Designing an antibody against nitrogen regulatory protein P-II

The target is nitrogen regulatory protein P-II from Pseudomonadota: MSGWKHAGENRRRRRLAAISNSPRRTRKQPNERSTKMIEIKAFVHRSRAASVVRALRKGGFANMTAVDVKGMVKALDEKEQQYSTELGDRVITEVKLELVCEDDRLSEATELIRANGKTDMEESGFIYVSNITAAIPF

The starting antibody Fv, numbered sequentially along each chain, is: VH: QVQLVQSGAEVKKPGASVKVSCKGSGYNISTYATHWVRQAPGQRLEWIGEILPLVDRIRYNQKFKGRVTLTVDISASTAYMELSSLRSEDTAVYYCARGGLGGYLIEIWGQGTLVTVSS VL: DVVMTQSPLSLPVTPGEPASISCRSSQSLVSNNGITYLNWYLQKPGQSPQLLIYGASNRASGVPDRFSGSGSGTDFTLKISRVEAEDVGVYYCMQGLGDNYTFGQGTKVEIK

Here is the predicted structure of the unmutated complex.
């Protein structure tokens, strides 16, 4: 019973974060940092998305999702806006990046996104951050 | 240019509290950890805790838990450390420091604030 | 807490000569992600600490290449290839892996 909690299950147990009948402190392995998971959503200009993704992957942020989106924001440069028949208004093409990481990597992730997502516009994009209360694999 | 400027020296009596401020400029204080570290005369550096405001990460060295409170006023770009129930052994220089790109780095340090606790 | 032990505690040096400082931790500082959570700081007289080395061997921005860090697991070394007068001060190793970050006792480097 106790052997598998202390033996080679460290990485899988940490990822699952499931606590049934043990104190939370006793599940932490000696070589693990105390961190919580966060979600980062970054809205970047389409022309910069590949650079941002490449930088994040190089930094070890491998688990991310990208979605093409139409931005309806008034702060963007009007020269970058295009008419969208679907939305009946002017939009700019953006990519929404979603990634999950440990909270002590927030500064690194946000700096990689800012540095590689910067355009010549006054506002190059936005980053939103939220805490994750649970991650459930299936 | 990243810079951290701390409030001035304080003299306190045992049993009182002290609140040290740390104004950060040149970066977004909400997305970087702010660490607090002290150094008693002739002693090694001692980590007090850290705060990462945007995600509500607050960690305290267990030695100080219950007596220390870390806060950040994001709009003022200022971090605070309050230490209560002061003792003469709390006499030290107190530093704030901005975390680096990884949360384990204590990278850019303020000038330090001397807190003297004496009767 | 992870205990950090430095040696020597006092290191008188002659300018131009090499210097070497040892740091030992009570447990491995290599985490599951392969990062080594060992930093070196210099506190010059009357100044705040400044970061020299992170991750055991990476120089911080602006640190001269005469400073180098090495080591693994629990045994770490900071080397100064040729000591200069501005290198005097107290050198600290620090671990950033445990729940409480901890520093070594410090090594005072001074010109002889």

Every structure and binding outcome here comes from a computed prediction, not a measurement.

What happens on changing heavy-chain Leu101 to Gln, where the leucine rests against target Ser107, Glu108 and Glu111? The design is predicted to bind worse than the starting antibody, which remains the reference, meaning the best design so far. Glutamine keeps only the Glu108 contact, so a branched, nonpolar side chain probably covers this helix better.

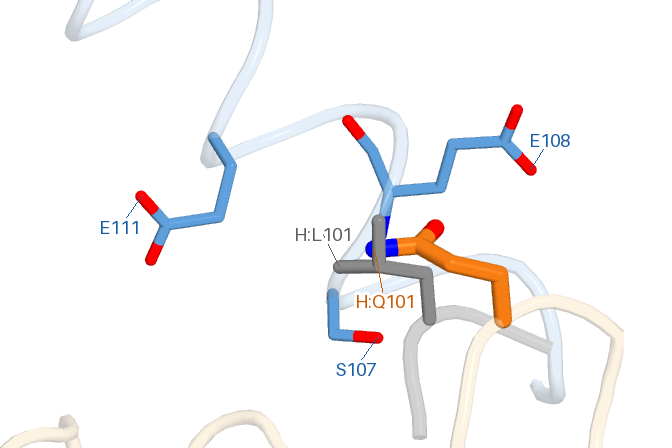
Heavy-chain Leu101 to Gln, with the old side chain gray, the new one orange, and target Ser107, Glu108 and Glu111 blue. The close-ups each come from a single predicted structure, whose polar contacts are dashed; the text follows the consensus of the predictions, so the two can differ.

What about heavy-chain Leu54 to Tyr with light-chain Tyr37 to Phe? The leucine touches target Leu106 and Val129, and Tyr37 lies against target Arg33. The pair is expected to hurt badly. No reliable binding arrangement emerges; a ring at position 54 may crowd the hydrophobic patch, but neither replacement is tested alone.

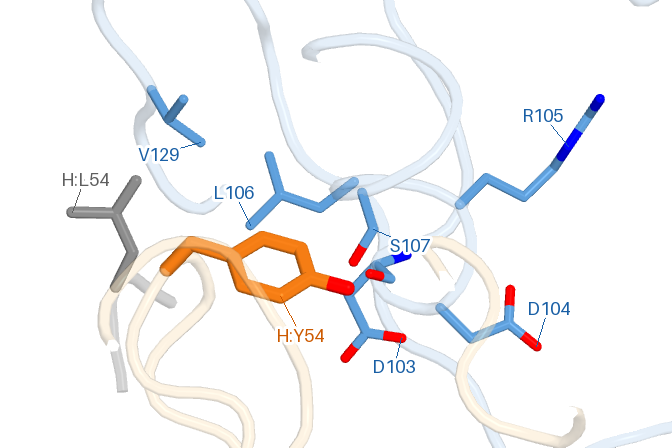
Heavy-chain Leu54 to Tyr, overlaid on the reference pose near target Leu106 and Val129.

How does heavy-chain Val55 to Tyr fare? Valine nestles against target Ile38 and Leu106 and makes a backbone hydrogen bond to target Asn131. The calculation strongly disfavors this replacement and cannot place the antibody with confidence. The space probably cannot hold so large a side chain.

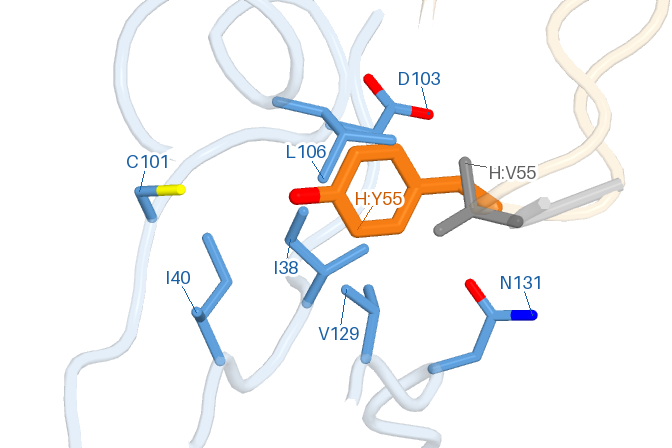
Heavy-chain Val55 to Tyr, overlaid on the reference pose near target Ile38, Leu106 and Asn131.

What follows from light-chain Gly96 to Ala, where the backbone hydrogen-bonds to target Arg33? The replacement is predicted to be tolerated, with no gain, and is not kept. The bond persists, suggesting room for a methyl group.

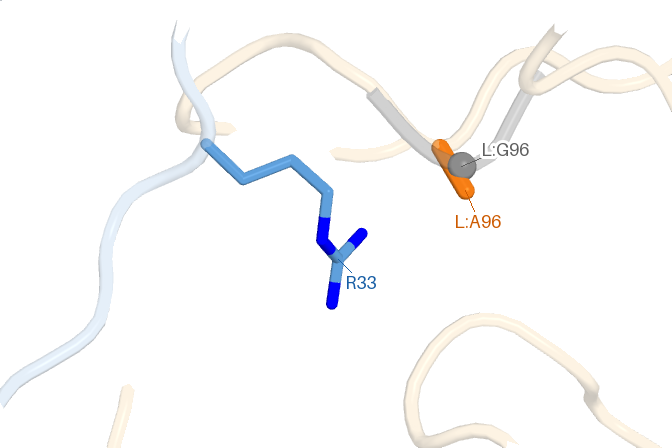
Light-chain Gly96 to Ala beside target Arg33.

What if heavy-chain Val55 to Thr accompanies heavy-chain Arg57 to Glu? Valine sits on target Ile38 and Leu106, while arginine forms a salt bridge with target Asp103 and bonds to the target's Ser34 backbone. This design is predicted to bind far worse, and its pose is uncertain. Glutamate may repel Asp103, and threonine's hydroxyl may suit the nonpolar patch poorly, but their shares cannot be separated.

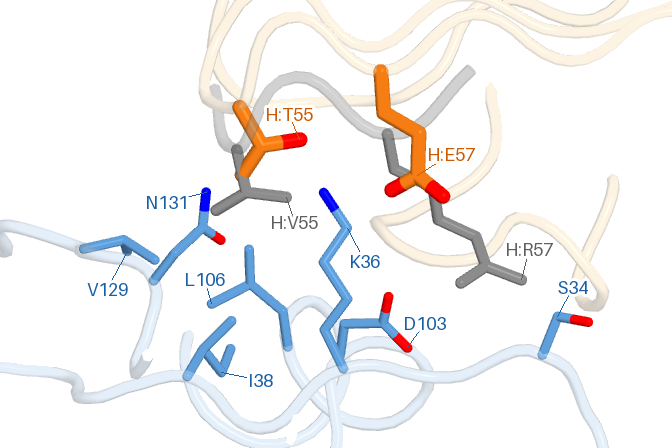
Heavy-chain Val55 to Thr and Arg57 to Glu near target Ser34, Ile38, Asp103 and Leu106.

How do heavy-chain Leu52 to Asn and light-chain Asp99 to Arg act together? Leucine contacts target Leu106, and aspartate pairs with target Lys28. The combination is predicted to be very damaging. With no dependable model of the complex, lost hydrophobic contact and charge repulsion are only possible explanations.

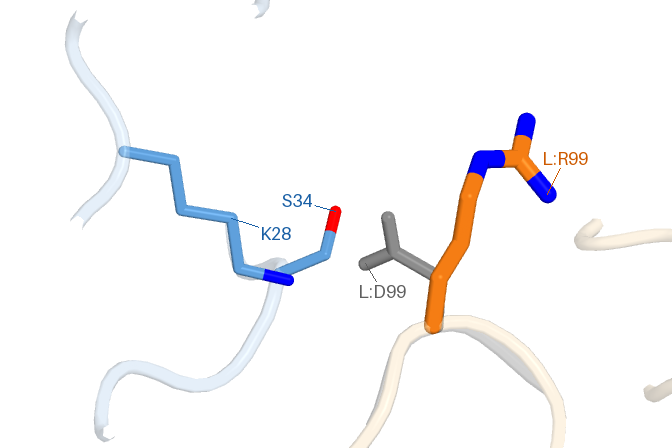
Light-chain Asp99 to Arg, overlaid on the reference pose near target Lys28 and Ser34.

What does light-chain Tyr101 to Val do, given that tyrosine hydrogen-bonds to target Arg33? It is expected to hurt. Valine makes no lasting target contact, presumably because it lacks both the reach and the hydroxyl, and contacts gained elsewhere do not compensate.

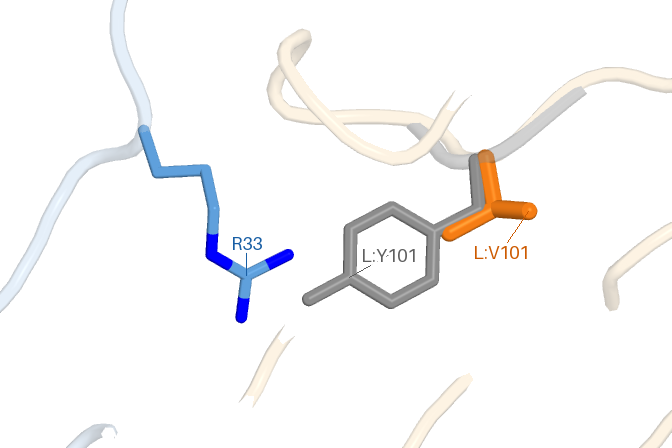
Light-chain Tyr101 to Val beside target Arg33.

What comes of heavy-chain Gly100 to Leu with light-chain Asn32 to Asp? Glycine only grazes target Ser107, as asparagine does target Asn31 and Glu32. The pair is strongly disfavored by the calculation, which finds no convincing pose. Added bulk in the heavy-chain loop or negative charge near Glu32 could be responsible.

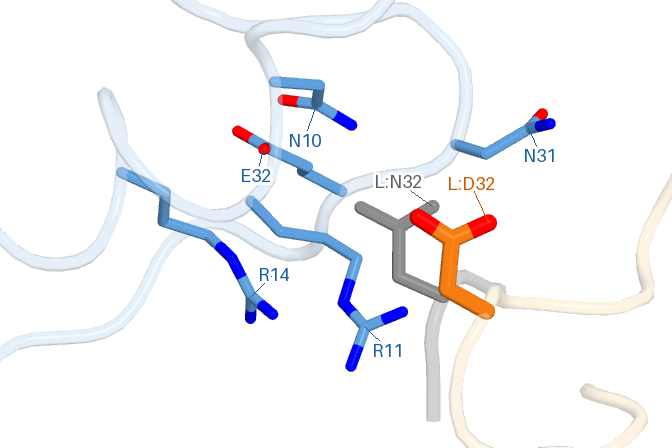
Light-chain Asn32 to Asp, overlaid on the reference pose near target Asn31 and Glu32.

And heavy-chain Gly102 to Arg, where glycine just brushes target Asp104? This design is predicted to bind better and becomes the reference. Arginine lies along target Arg105 and Glu108 and forms a salt bridge with the latter, while heavy-chain Arg57 gains one with Asp104. These attractions apparently outweigh the like charge of Arg105.

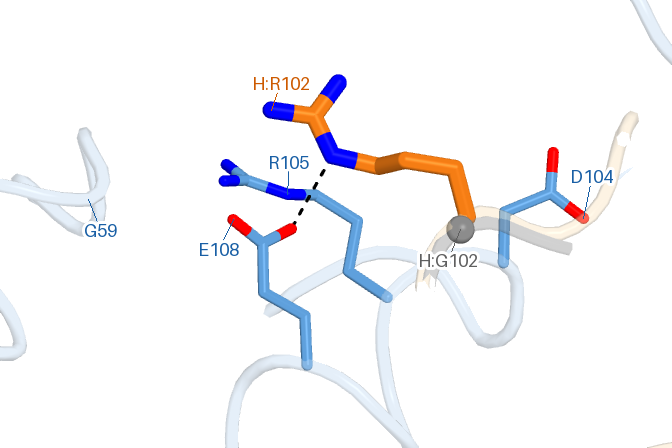
Heavy-chain Gly102 to Arg among target Asp104, Arg105 and Glu108.

What is the effect of heavy-chain Leu54 to Ile, at the contact with target Leu106 and Val129? Predicted binding is about the same, so leucine stays. Isoleucine reaches both partners, suggesting that either aliphatic shape fits.

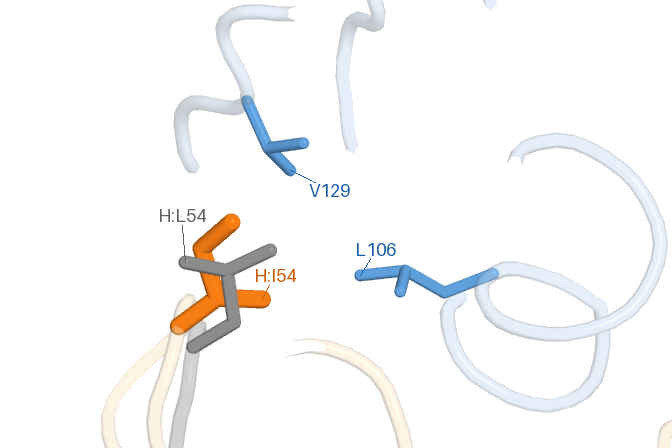
Heavy-chain Leu54 to Ile beside target Leu106 and Val129.

What about heavy-chain Leu105 to Ile with light-chain Gly98 to Ser, two positions without steady target contact? The pair is predicted to be advantageous, and both join Arg102 in the new reference. Neither new residue engages the target steadily. Heavy-chain Val55 trades target Leu106 for Lys36, heavy-chain Arg57 bonds to the target's Ser34 backbone, and light-chain Asp99 loses its salt bridge to target Lys28. The contacts do not clearly explain the gain, which may reflect altered loop shapes.

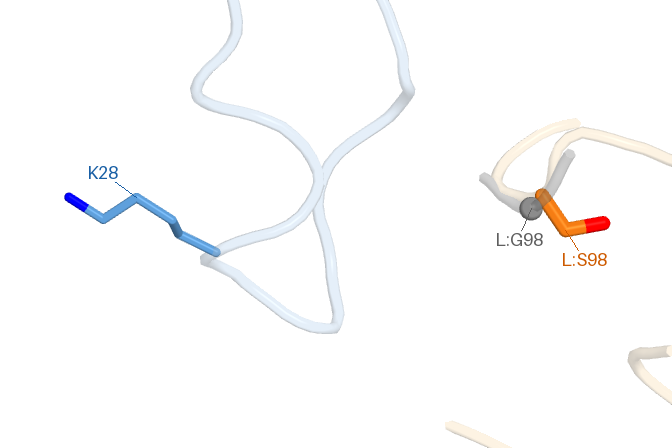
Light-chain Gly98 to Ser with target Lys28.

How does heavy-chain Tyr32 to Leu fare alongside light-chain Asp99 to Leu? The ring now covers target Ser107 and Glu111, while aspartate only skims target Ser34. The design is predicted to bind far worse. Leu32 hardly reaches Ser107, Leu99 has no stable partner, and heavy-chain Val55 lets go of target Lys36. Losing the ring plausibly contributes, though either replacement could matter.

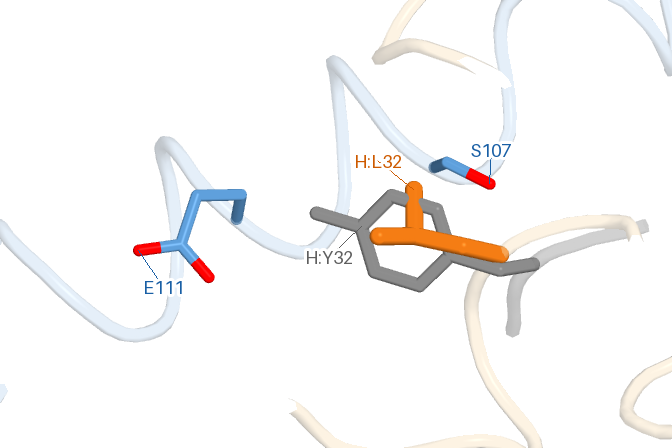
Heavy-chain Tyr32 to Leu beside target Ser107 and Glu111.

What happens with light-chain Asn32 to Ser, now that asparagine hydrogen-bonds to target Gln29 and Glu32? The calculation sees little difference, and the reference stands. Serine bonds to target Glu32 and Thr26 and touches Lys28, but packing lost elsewhere may offset the new contacts.

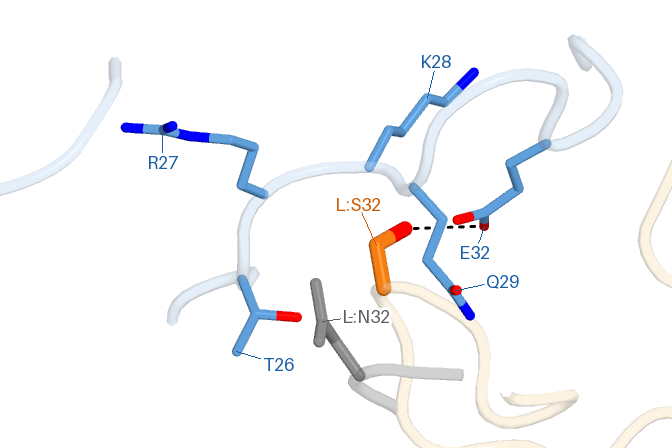
Light-chain Asn32 to Ser near target Thr26, Lys28, Gln29 and Glu32.

What if heavy-chain Tyr32 to Gln is paired with light-chain Tyr101 to Thr? The first tyrosine lies on target Ser107 and Glu111, and the second bonds to target Arg33. Together the replacements are expected to hurt. Glutamine hydrogen-bonds to Ser107 but leaves Glu111, and threonine holds no target contact. Smaller polar residues seem unable to stand in for both rings, even though heavy-chain Glu50 gains a salt bridge to Arg33.

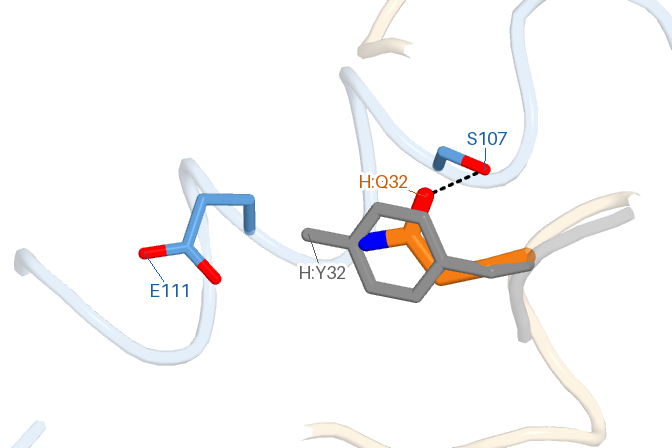
Heavy-chain Tyr32 to Gln beside target Ser107 and Glu111.

What does light-chain Tyr37 to Lys do, where the ring leans on target Arg33? It is predicted to be tolerated without benefit and is not carried forward. The pose shifts, leaving lysine in faint contact with target Asp104. Heavy-chain Glu50 and Arg59 gain contacts with Arg33, perhaps making up for the ring.

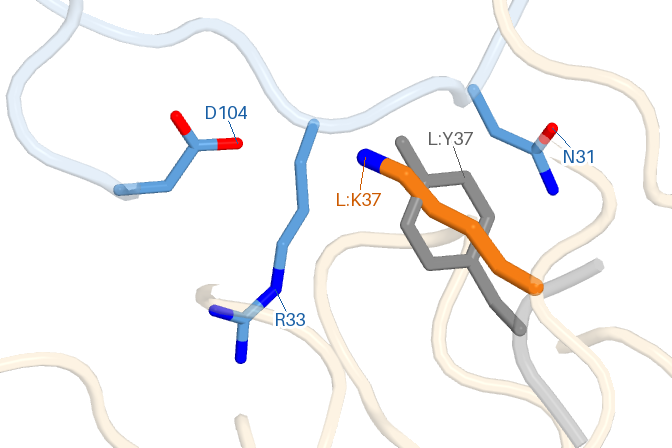
Light-chain Tyr37 to Lys near target Asn31, Arg33 and Asp104.

How about heavy-chain Asp56 to Pro with light-chain Asn32 to Phe? Aspartate scarcely meets target Lys36, while asparagine bonds to target Gln29 and Glu32. Expected binding is essentially unchanged, so neither is kept. In a shifted pose, proline makes a backbone hydrogen bond to Lys36, and phenylalanine spreads over target Thr26, Arg27 and Lys28. Other contacts disappear, which suggests an even trade.

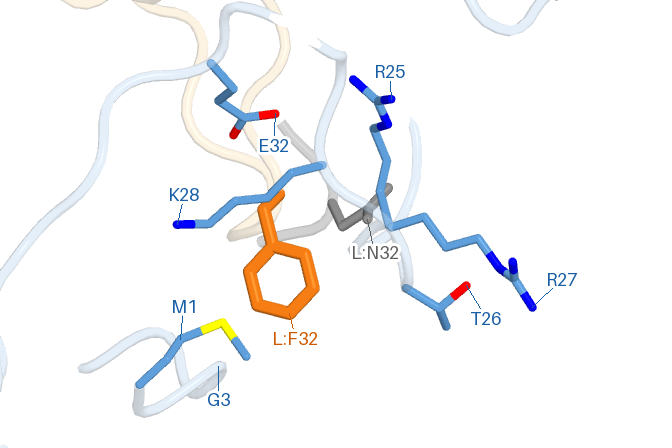
Light-chain Asn32 to Phe, with the old antibody overlaid on the new pose, near target Thr26, Arg27, Lys28 and Glu32.

What follows from heavy-chain Tyr32 to Asn, at the contact with target Ser107 and Glu111? The replacement is disfavored by the calculation. Asparagine only grazes Ser107 and, like leucine and glutamine, misses Glu111. This single replacement supports the inference that the large ring is what spans this stretch of helix.

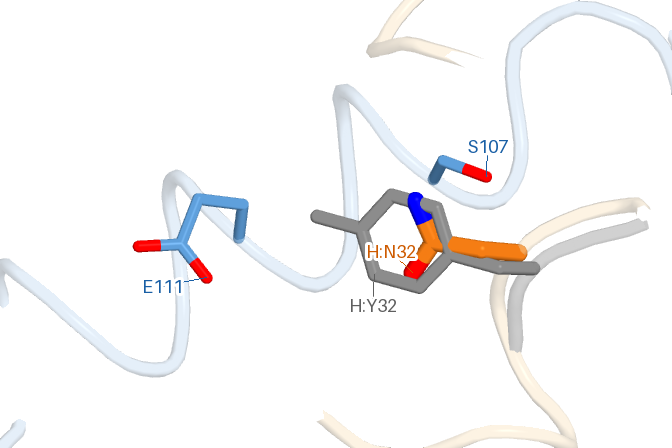
Heavy-chain Tyr32 to Asn beside target Ser107 and Glu111.

Which design is best overall? It carries heavy-chain Gly102 to Arg, heavy-chain Leu105 to Ile and light-chain Gly98 to Ser, and is predicted to bind far better than the start, with a confidently modelled interface.

Its sequence is: VH: QVQLVQSGAEVKKPGASVKVSCKGSGYNISTYATHWVRQAPGQRLEWIGEILPLVDRIRYNQKFKGRVTLTVDISASTAYMELSSLRSEDTAVYYCARGGLRGYIIEIWGQGTLVTVSS VL: DVVMTQSPLSLPVTPGEPASISCRSSQSLVSNNGITYLNWYLQKPGQSPQLLIYGASNRASGVPDRFSGSGSGTDFTLKISRVEAEDVGVYYCMQGLSDNYTFGQGTKVEIK

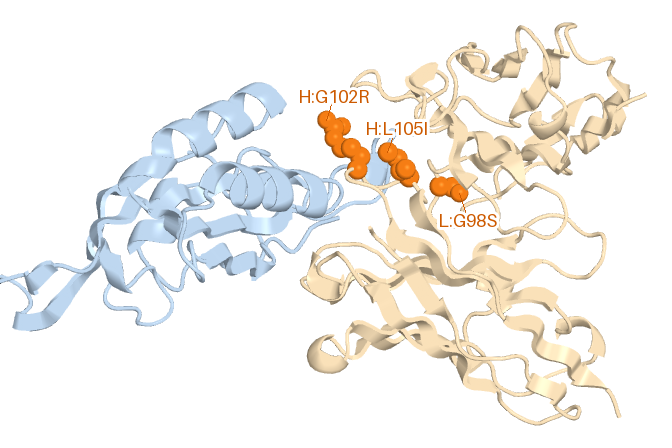
The final complex, with the target pale blue, the antibody pale orange, and side chains that differ from the start as orange spheres.

What does this target want from a binder? Around target Ile38, Leu106 and Val129, the predictions favor modest aliphatic side chains: heavy-chain Leu52, Leu or Ile at 54, and Val55. Along target Ser107 to Glu111, they favor the broad packing of heavy-chain Tyr32 and Leu101. The target's acidic Asp103, Asp104 and Glu108 suit heavy-chain Arg57 and Arg102, and its Arg33 suits a hydrogen bond from light-chain Tyr101. Heavy-chain Ile105 and light-chain Ser98 are favored as a pair, while light-chain positions 32, 37 and 96 accept some variation.

The predictions argue against a bulky ring at heavy-chain 55, glutamine at heavy-chain 101, and shrinking heavy-chain Tyr32 or light-chain Tyr101. Charge reversal at heavy-chain 57 or light-chain 99 and added bulk at heavy-chain 54 or 100 also look risky, though that evidence comes only from paired replacements.